Tuning a minibinder against an ImmA/IrrE family metallo-endopeptidase

The target is an ImmA/IrrE family metallo-endopeptidase from the Terrabacteria group, possibly a single domain of it.

Target sequence: MNDVIETIIELYDKNRVNILYANCLSSDVPDIADIATRQVVINSNSKYKSQLPFRMAHELMHIVYSDSSSHRMVAYHNYDVRNPEEKTANSEAVKLLVNIYNENYEEINWINVMTVFGIPAFLESEVQEAVVNVVK

Starting binder sequence: MEFKLRLTFPKDTDILTMLREVLKAVKRLAEENGDDTSNNTFDLDFTSEEDPDYIIIEIYLKRRRKR

Backbone model:
């Protein structure tokens, strides 16, 4: 029996991405993906604690879908949909989480997917679409 | 595995710039010690102190475990 976080950590391992849980940052510092070193910093003091599975998936997707020429650190506060990089990370994180849900549960319900992984409400349409596409 | 580092930055250095240097240092230290850090989870803690011209960060990195 895997919990949700352990499953996501396994995907970090498959993608050779380190996780650093930062215990010393103020609550307003965002989670960070450093593409150059393939490391993710998760702010343990984040006020969005219930979104942890989504936050981890989102940061991983920044690294997995990064431009190969990138040597930058990604840190965005608000999941701005006008930012193409954020849009890609959001969409790929949703697809990833829907696939995890589909592989581990007998029935798939987009509301439960959002609740289990702490997916932000503004991604509701993306989740609904991804659920339809997995056909289970 | 535990690491202790001390980094000094100009006073106006923002937190993200400092974190990038921390992340570079983490990778470099792991490589120098012959460890493969690509499959690791760490706890990252630091304390900071300031003087008129600098921010000094002492960094403590502790591996949770490989999974």
């Amino acid at each position: 029996m895997n919990d949700v976080i352990e499953t996501i950590i396994e995907l970090y391992d498959k993608n050779r991405v380190n996780i650093l849980y930062a215990n010393c940052l103020s609550s307003d510092v965002p989670d960070i993906a450093d593409i150059a070193t393939r490391q993710v910093v998760i702010n343990s003091n984040s006020k969005y604690k219930s979104q942890l599975p989504f936050r981890m998936a989102h940061e991983l997707m920044h690294i997995v879908y990064s431009d190969s020429s990138s040597h930058r650190m990604v840190a965005y506060h608000n999941y701005d949909v006008r930012n193409p990089e954020e849009k890609t990370a959001n969409s790929e994180a949703v697809k990833l989480l829907v696939n995890i849900y589909n592989e581990n549960y007998e029935e798939i319900n987009w509301i439960n997917v959002m609740t289990v992984f702490g997916i932000p409400a503004f991604l509701e349409s993306e989740v609904q679409e991804a659920v339809v596409n997995v056909v289970k | 595995m535990e690491f202790k580092l001390r980094l000094t930055f100009p006073k106006d250095t923002d937190i993200l710039t400092m974190l990038r240097e921390v992340l570079k240092a983490v990778k470099r230290l792991a490589e120098e010690n012959g460890d493969d850090t690509s499959n690791n989870t760490f706890d990252l803690d630091f304390t900071s102190e300031e003087d008129p011209d600098y921010i000094i960060i002492e960094i403590y990195l502790k591996r949770r475990r490989k999974r």

All structures and outcomes here are computed predictions, and none has been confirmed by experiment.

The first candidate makes four substitutions in the binder: L16Y, T37G, N39A and F46M. In helix 1, L16 touches target I32 and A75; loop residues T37 and N39 make backbone hydrogen bonds with target N18, and N39 also meets target D13; in strand 2, F46 lies against target C24 and L25. The candidate is a better predicted binder and becomes the reference, the design on which further candidates are built and judged. Y16 additionally reaches target P30 and M73, A39 settles against target D13, R16 and V17, G37 makes little contact, and M46 keeps target C24. The wider aromatic contact and reseated loop may both help.

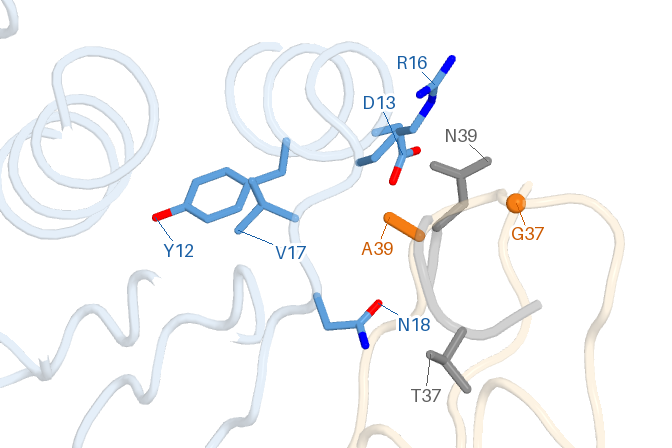
N39A and T37G near target D13, R16, V17 and N18, with old side chains gray, new ones orange and target residues blue. The close-ups each come from a single predicted structure, whose polar contacts are dashed; the text follows the consensus of the predictions, so the two can differ.

The next candidate carries F42L and D45E in strand 2. F42 pairs its backbone with target I19 and Y21 and touches target L20, while D45 grazes target N23 and C24. This pair is expected to reduce affinity. L42 loses the backbone bonds and only brushes target I19, and E45 gains nothing. Weaker pairing between binder and target strands is the likely cost.

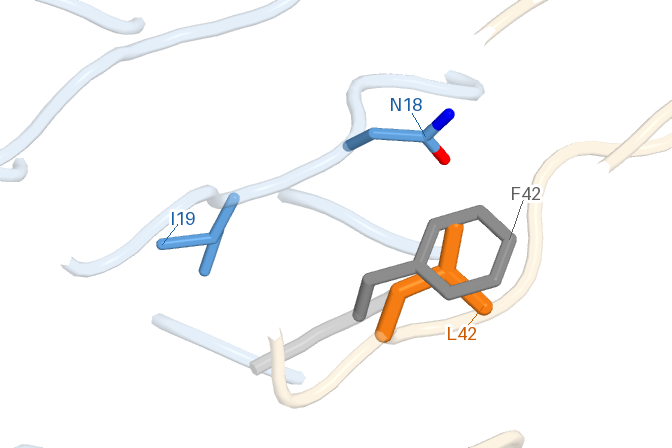
F42L near target N18 and I19, with the old binder laid onto the new pose.

Y16F, K27L, D43E and L44P come next. Y16 covers target P30, I32, M73 and A75; K27, in helix 1, hydrogen-bonds to the backbone of target T37 and touches target Q39; D43 skims target Y21 and N23; and L44 pairs its backbone with those two residues. The result is a far poorer predicted binder. The pose shifts, F16 and L27 make fewer contacts, E43 has no steady partner, and P44 moves to target N18, I19 and L20. Proline lacks a backbone amide hydrogen, so it probably disrupts the strand pairing.

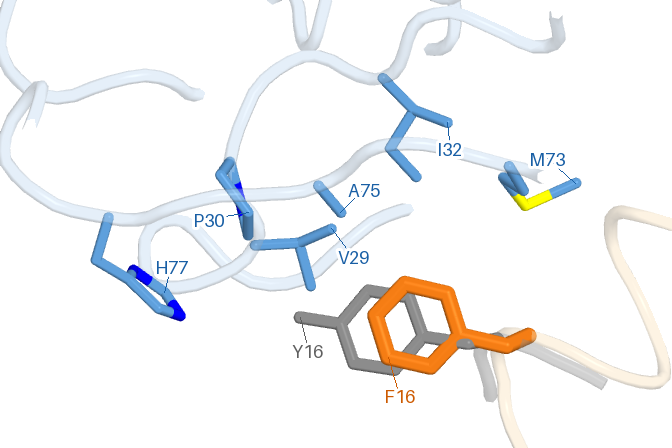
Y16F among target V29, P30, I32, M73, A75 and H77.

Another candidate combines L19I and N40T. L19, in helix 1, rests on target L25, and N40, in strand 2, makes backbone hydrogen bonds with target N18 and I19. Affinity is expected to fall. I19 of the binder meets target I32 instead, and T40 keeps the bonds, but binder A39 and F42 lose target R16 and L20, respectively. Side chains branched close to the backbone may fit less well here, though neither substitution is isolated.

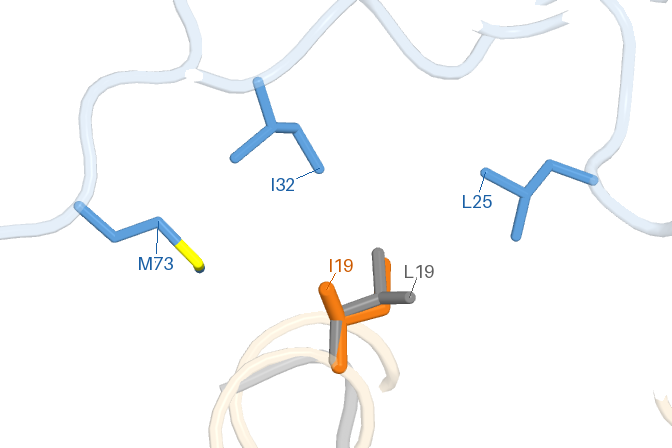
L19I beside target L25, I32 and M73.

K27V and R64I replace the lysine that meets target T37 and Q39 and a loop arginine lying against target Y21. Predicted affinity is essentially unchanged, and the reference stays. V27 still touches target T37, and I64 still touches target Y21. The lysine's hydrogen bond appears dispensable.

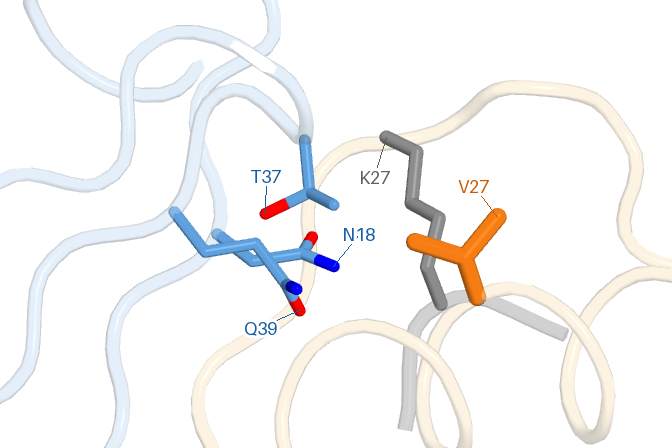
K27V near target N18, T37 and Q39.

R20S and N40Q alter a helix 1 arginine that touches target M73 and the asparagine bonded to target N18 and I19. The candidate is predicted to bind about as well as the reference and is not adopted. S20 only brushes target M73, while Q40 retains the bonds. This tolerance makes sense if position 40 works mainly through its backbone.

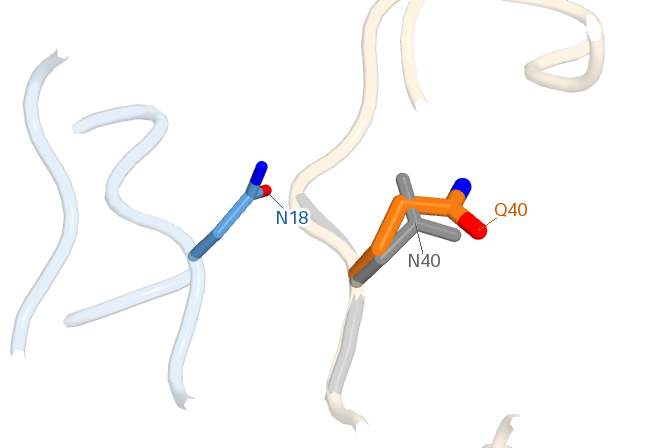
N40Q beside target N18.

K27Q, G37E, L44I and M46Y are then tried together. K27 meets target T37 and Q39, G37 grazes target R16, L44 touches target A22 while pairing with the target strand, and M46 touches target C24. They give a poorer predicted binder. E37 gains a salt bridge with target R16, Q27 and Y46 keep target T37 and C24, and I44 stays paired but turns to target L20. Binder L19 and L23 lose target L25 and L20, so the salt bridge may not repay looser helix packing.

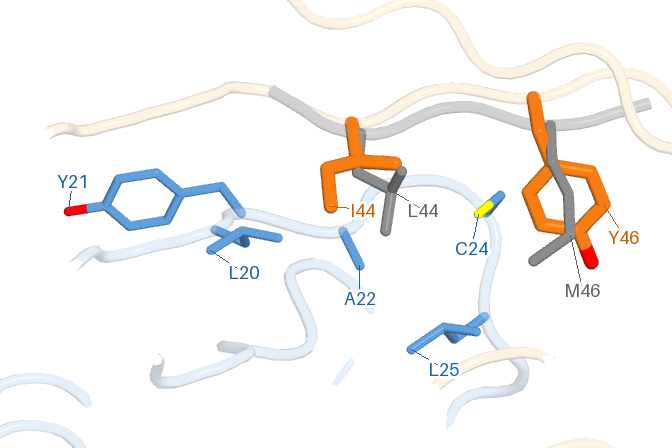
L44I and M46Y along target L20, Y21, A22, C24 and L25.

In the candidate with A39S and L61Y, the old alanine sits against target D13, R16 and V17, and the leucine, in strand 3, just reaches target L20. The substitutions are expected to reduce affinity. S39 only skims target D13, Y61 finds no steady partner, and binder N40 loses its bond to target N18. Either a polar serine or a bulky tyrosine could unseat this end of the interface.

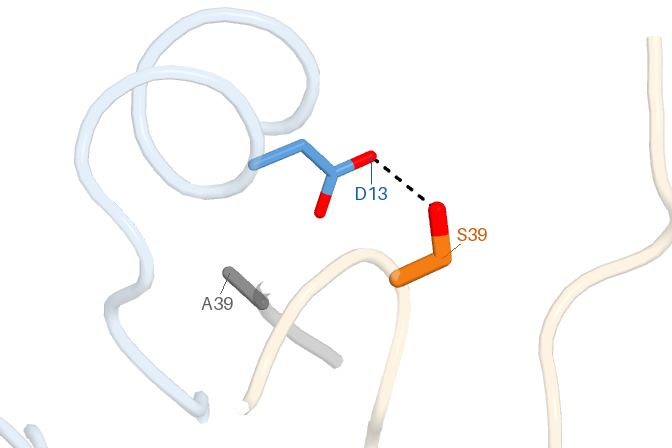
A39S near target D13, with the old binder laid onto the new pose.

K27A and N40M revisit the residues that meet target T37 and Q39, and target N18 and I19, respectively. Expected affinity holds level, so the reference is retained. A27 still touches target T37 and M40 keeps the backbone bonds, again suggesting that neither original side chain is essential.

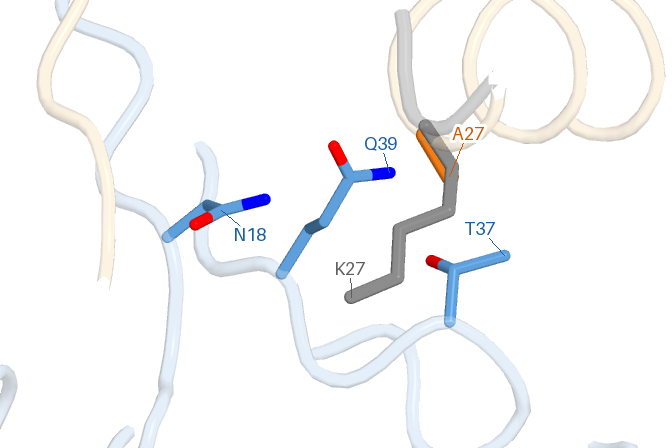
K27A near target N18, T37 and Q39.

The following candidate has L19V, V26T, T41A and D43P. Helix residues L19 and V26 touch target L25 and L20; on the strand, T41 lies against target I19 and Y21, and D43 grazes target Y21 and N23. It is a poorer predicted binder. V19 turns to target I32 and T26 hydrogen-bonds to target Q39, but A41 and P43 make only faint contact, and binder A39 loses its partners. Trimming position 41 and placing proline in the strand plausibly outweigh the new bond.

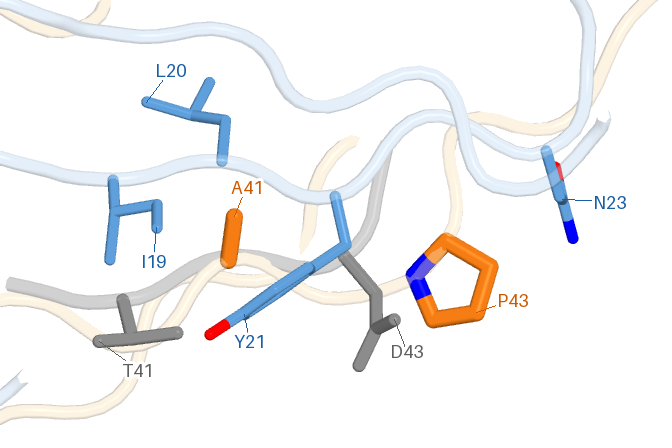
T41A and D43P beside target I19, L20, Y21 and N23.

L23Q, V26Y, K27Q and D45N fall mostly in helix 1. L23 nestles among target L20, D34, Q39 and V41, V26 touches target L20, K27 meets target T37 and Q39, and D45 skims target N23 and C24. A large drop in affinity is expected. The binder cannot be placed reliably, so new contacts cannot be read. A polar glutamine in the leucine's partly hydrophobic pocket is one suspect, and a bulky tyrosine nearby is another.

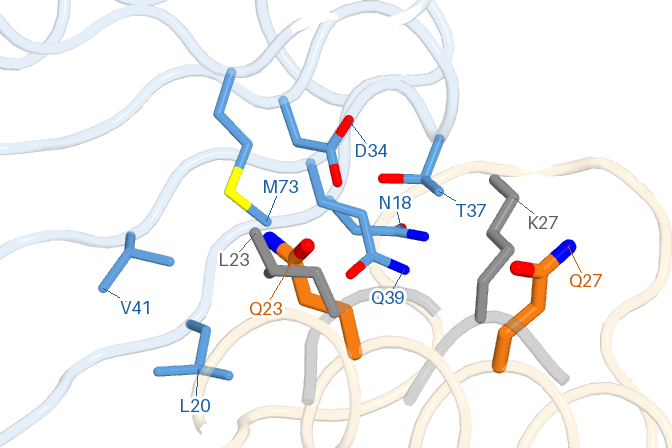
L23Q and K27Q near target L20, D34, T37, Q39 and V41.

L23R, K24I, N40L and R64Q change that same leucine, a neighboring lysine that grazes target T37, the asparagine bonded to target N18 and I19, and the arginine against target Y21. This makes a much poorer predicted binder, again without a trustworthy pose. Positions 40 and 64 have tolerated other residues, so suspicion falls on the long, charged arginine at 23.

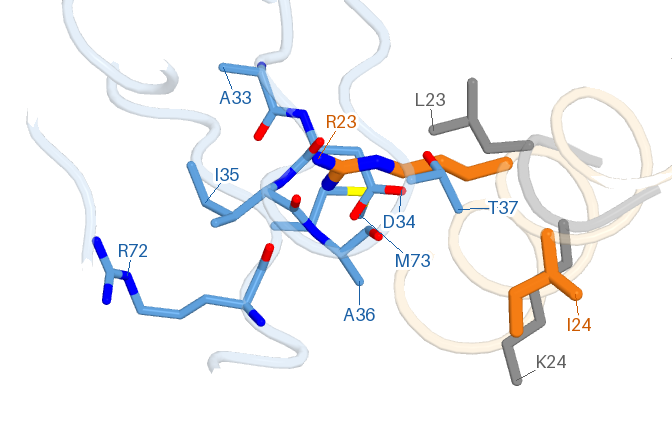
L23R and K24I near target D34, T37 and M73, with the variant laid onto the earlier design's pose.

A30K, F42G, R64I and R65I follow. A30, in helix 1, brushes target N18; F42 pairs with the target strand and touches target L20; R64 lies on target Y21; and its loop neighbor R65 has no steady partner. The set is expected to enhance affinity, and all four enter the reference. K30 remains marginal, and G42 keeps the backbone bonds without a side chain. I64 now meets target I9 and D13, I65 meets target D13, and binder T41 and D45 gain hydrogen bonds to target I19 and N23. Since R64I brought no gain alongside K27V, its new contact with the target helix may depend on the accompanying changes.

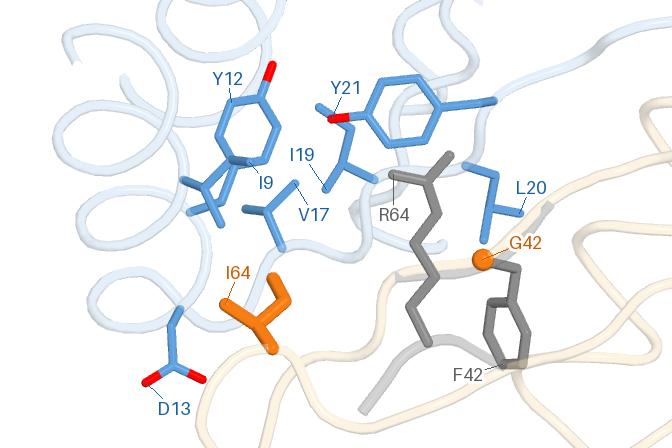
F42G and R64I near target I9, D13, I19, L20 and Y21.

L23F and G42A enlarge the leucine among target D34, Q39 and V41 and the glycine paired with target I19 and Y21. The candidate is a poorer predicted binder. F23 additionally reaches target L20, I32, T37 and M73, and A42 stays paired, but binder T41 and D43 lose hydrogen bonds to target I19 and N23. The extra bulk may nudge the strand from its best position, so more contact need not mean a better fit.

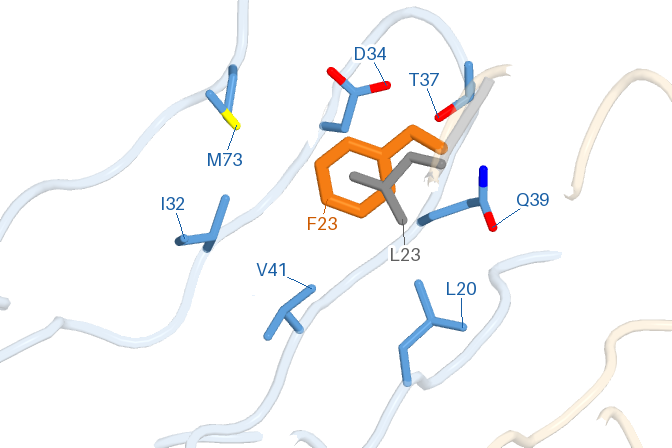
L23F among target L20, I32, D34, T37, Q39, V41 and M73.

L23Y and I64R replace the same leucine and the isoleucine against target I9 and D13. They are expected to reduce affinity sharply, and no dependable pose emerges. Earlier references carried R64, which points toward the tyrosine being too large or polar for the pocket, although losing I64 may contribute.

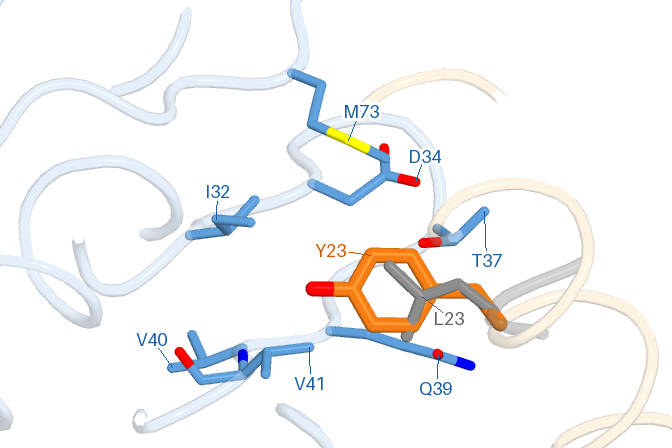
L23Y near target I32, D34, T37, Q39, V41 and M73.

N40L and T41I are neighbors in strand 2, where N40 makes backbone bonds with target N18 and I19, and T41 hydrogen-bonds to the backbone of target I19. The pair yields a better predicted binder, which becomes the reference. L40 keeps the bonds and adds contact with target N18, while I41 trades its hydrogen bond for packing against target I9, I19 and Y21. Covering this hydrophobic patch probably helps, though the two substitutions cannot be separated.

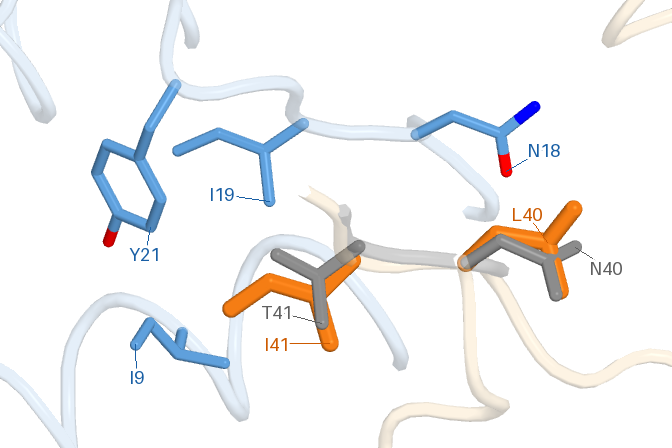
N40L and T41I beside target I9, N18, I19 and Y21.

Another candidate carries L40I, D43L, L44K and I59Q. L40 is bonded to target N18 and I19, D43 hydrogen-bonds to target N23, L44 pairs with target Y21 and N23 and touches target A22, and I59, in strand 3, grazes target L20. Expected affinity falls steeply. I40 keeps only its bond to target N18, L43 has no steady partner, K44 and Q59 merely brush target Y21, and binder G42 loses its pairing with that tyrosine. The strands apparently peel apart, perhaps because polar residues replace hydrophobic ones at 44 and 59.

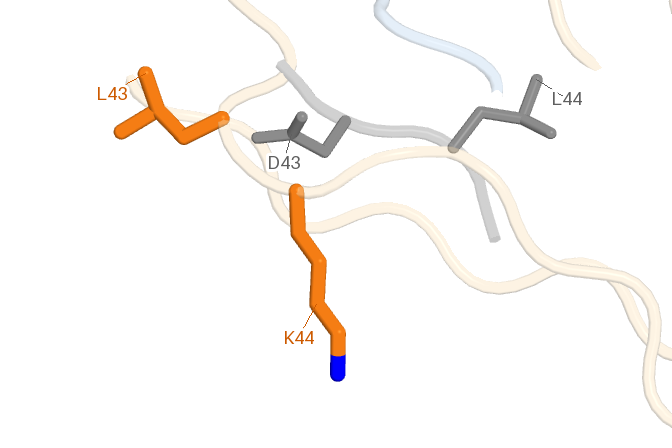
L44K and D43L, with the old binder laid onto the new pose and no target residue close enough to be drawn.

The best design overall carries L16Y, A30K, T37G, N39A, N40L, T41I, F42G, F46M, R64I and R65I. It is a far better predicted binder than the start, and its interface is modelled with confidence.

Final binder sequence: MEFKLRLTFPKDTDIYTMLREVLKAVKRLKEENGDDGSALIGDLDMTSEEDPDYIIIEIYLKRIIKR

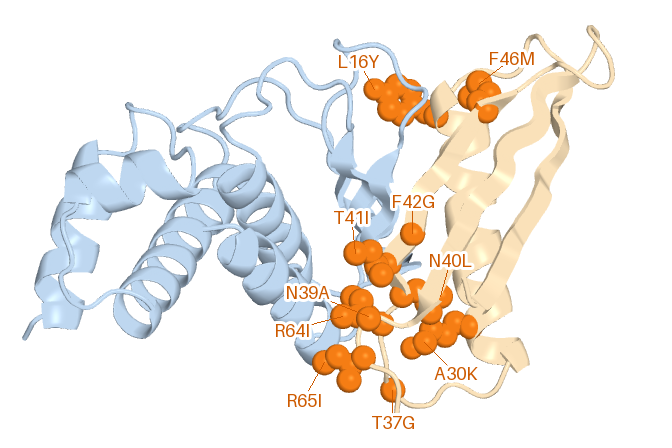
The final complex, with the target pale blue, the binder pale orange and side chains that differ from the start as orange spheres.

The predictions favor a binder whose positions 40, 42 and 44 pair through their backbones with the target strand from N18 to N23. Position 40 accepts several side chains, glycine suffices at 42, and leucine suits 44. They favor isoleucine at 41 and 64 over the hydrophobic patch around target I9, a small alanine at 39 against target D13, R16 and V17, and aspartates at 43 and 45 to hydrogen-bond with target N23. On helix 1, they favor tyrosine at 16 against target I32 and, most consistently, leucine at 23 among target D34, Q39 and V41, while positions 20 and 27 appear more forgiving. Because substitutions came in groups, each preference is an inference. The predictions argue against polar, charged or aromatic residues at 23, proline in the pairing strand, and new contacts gained at the expense of backbone pairing.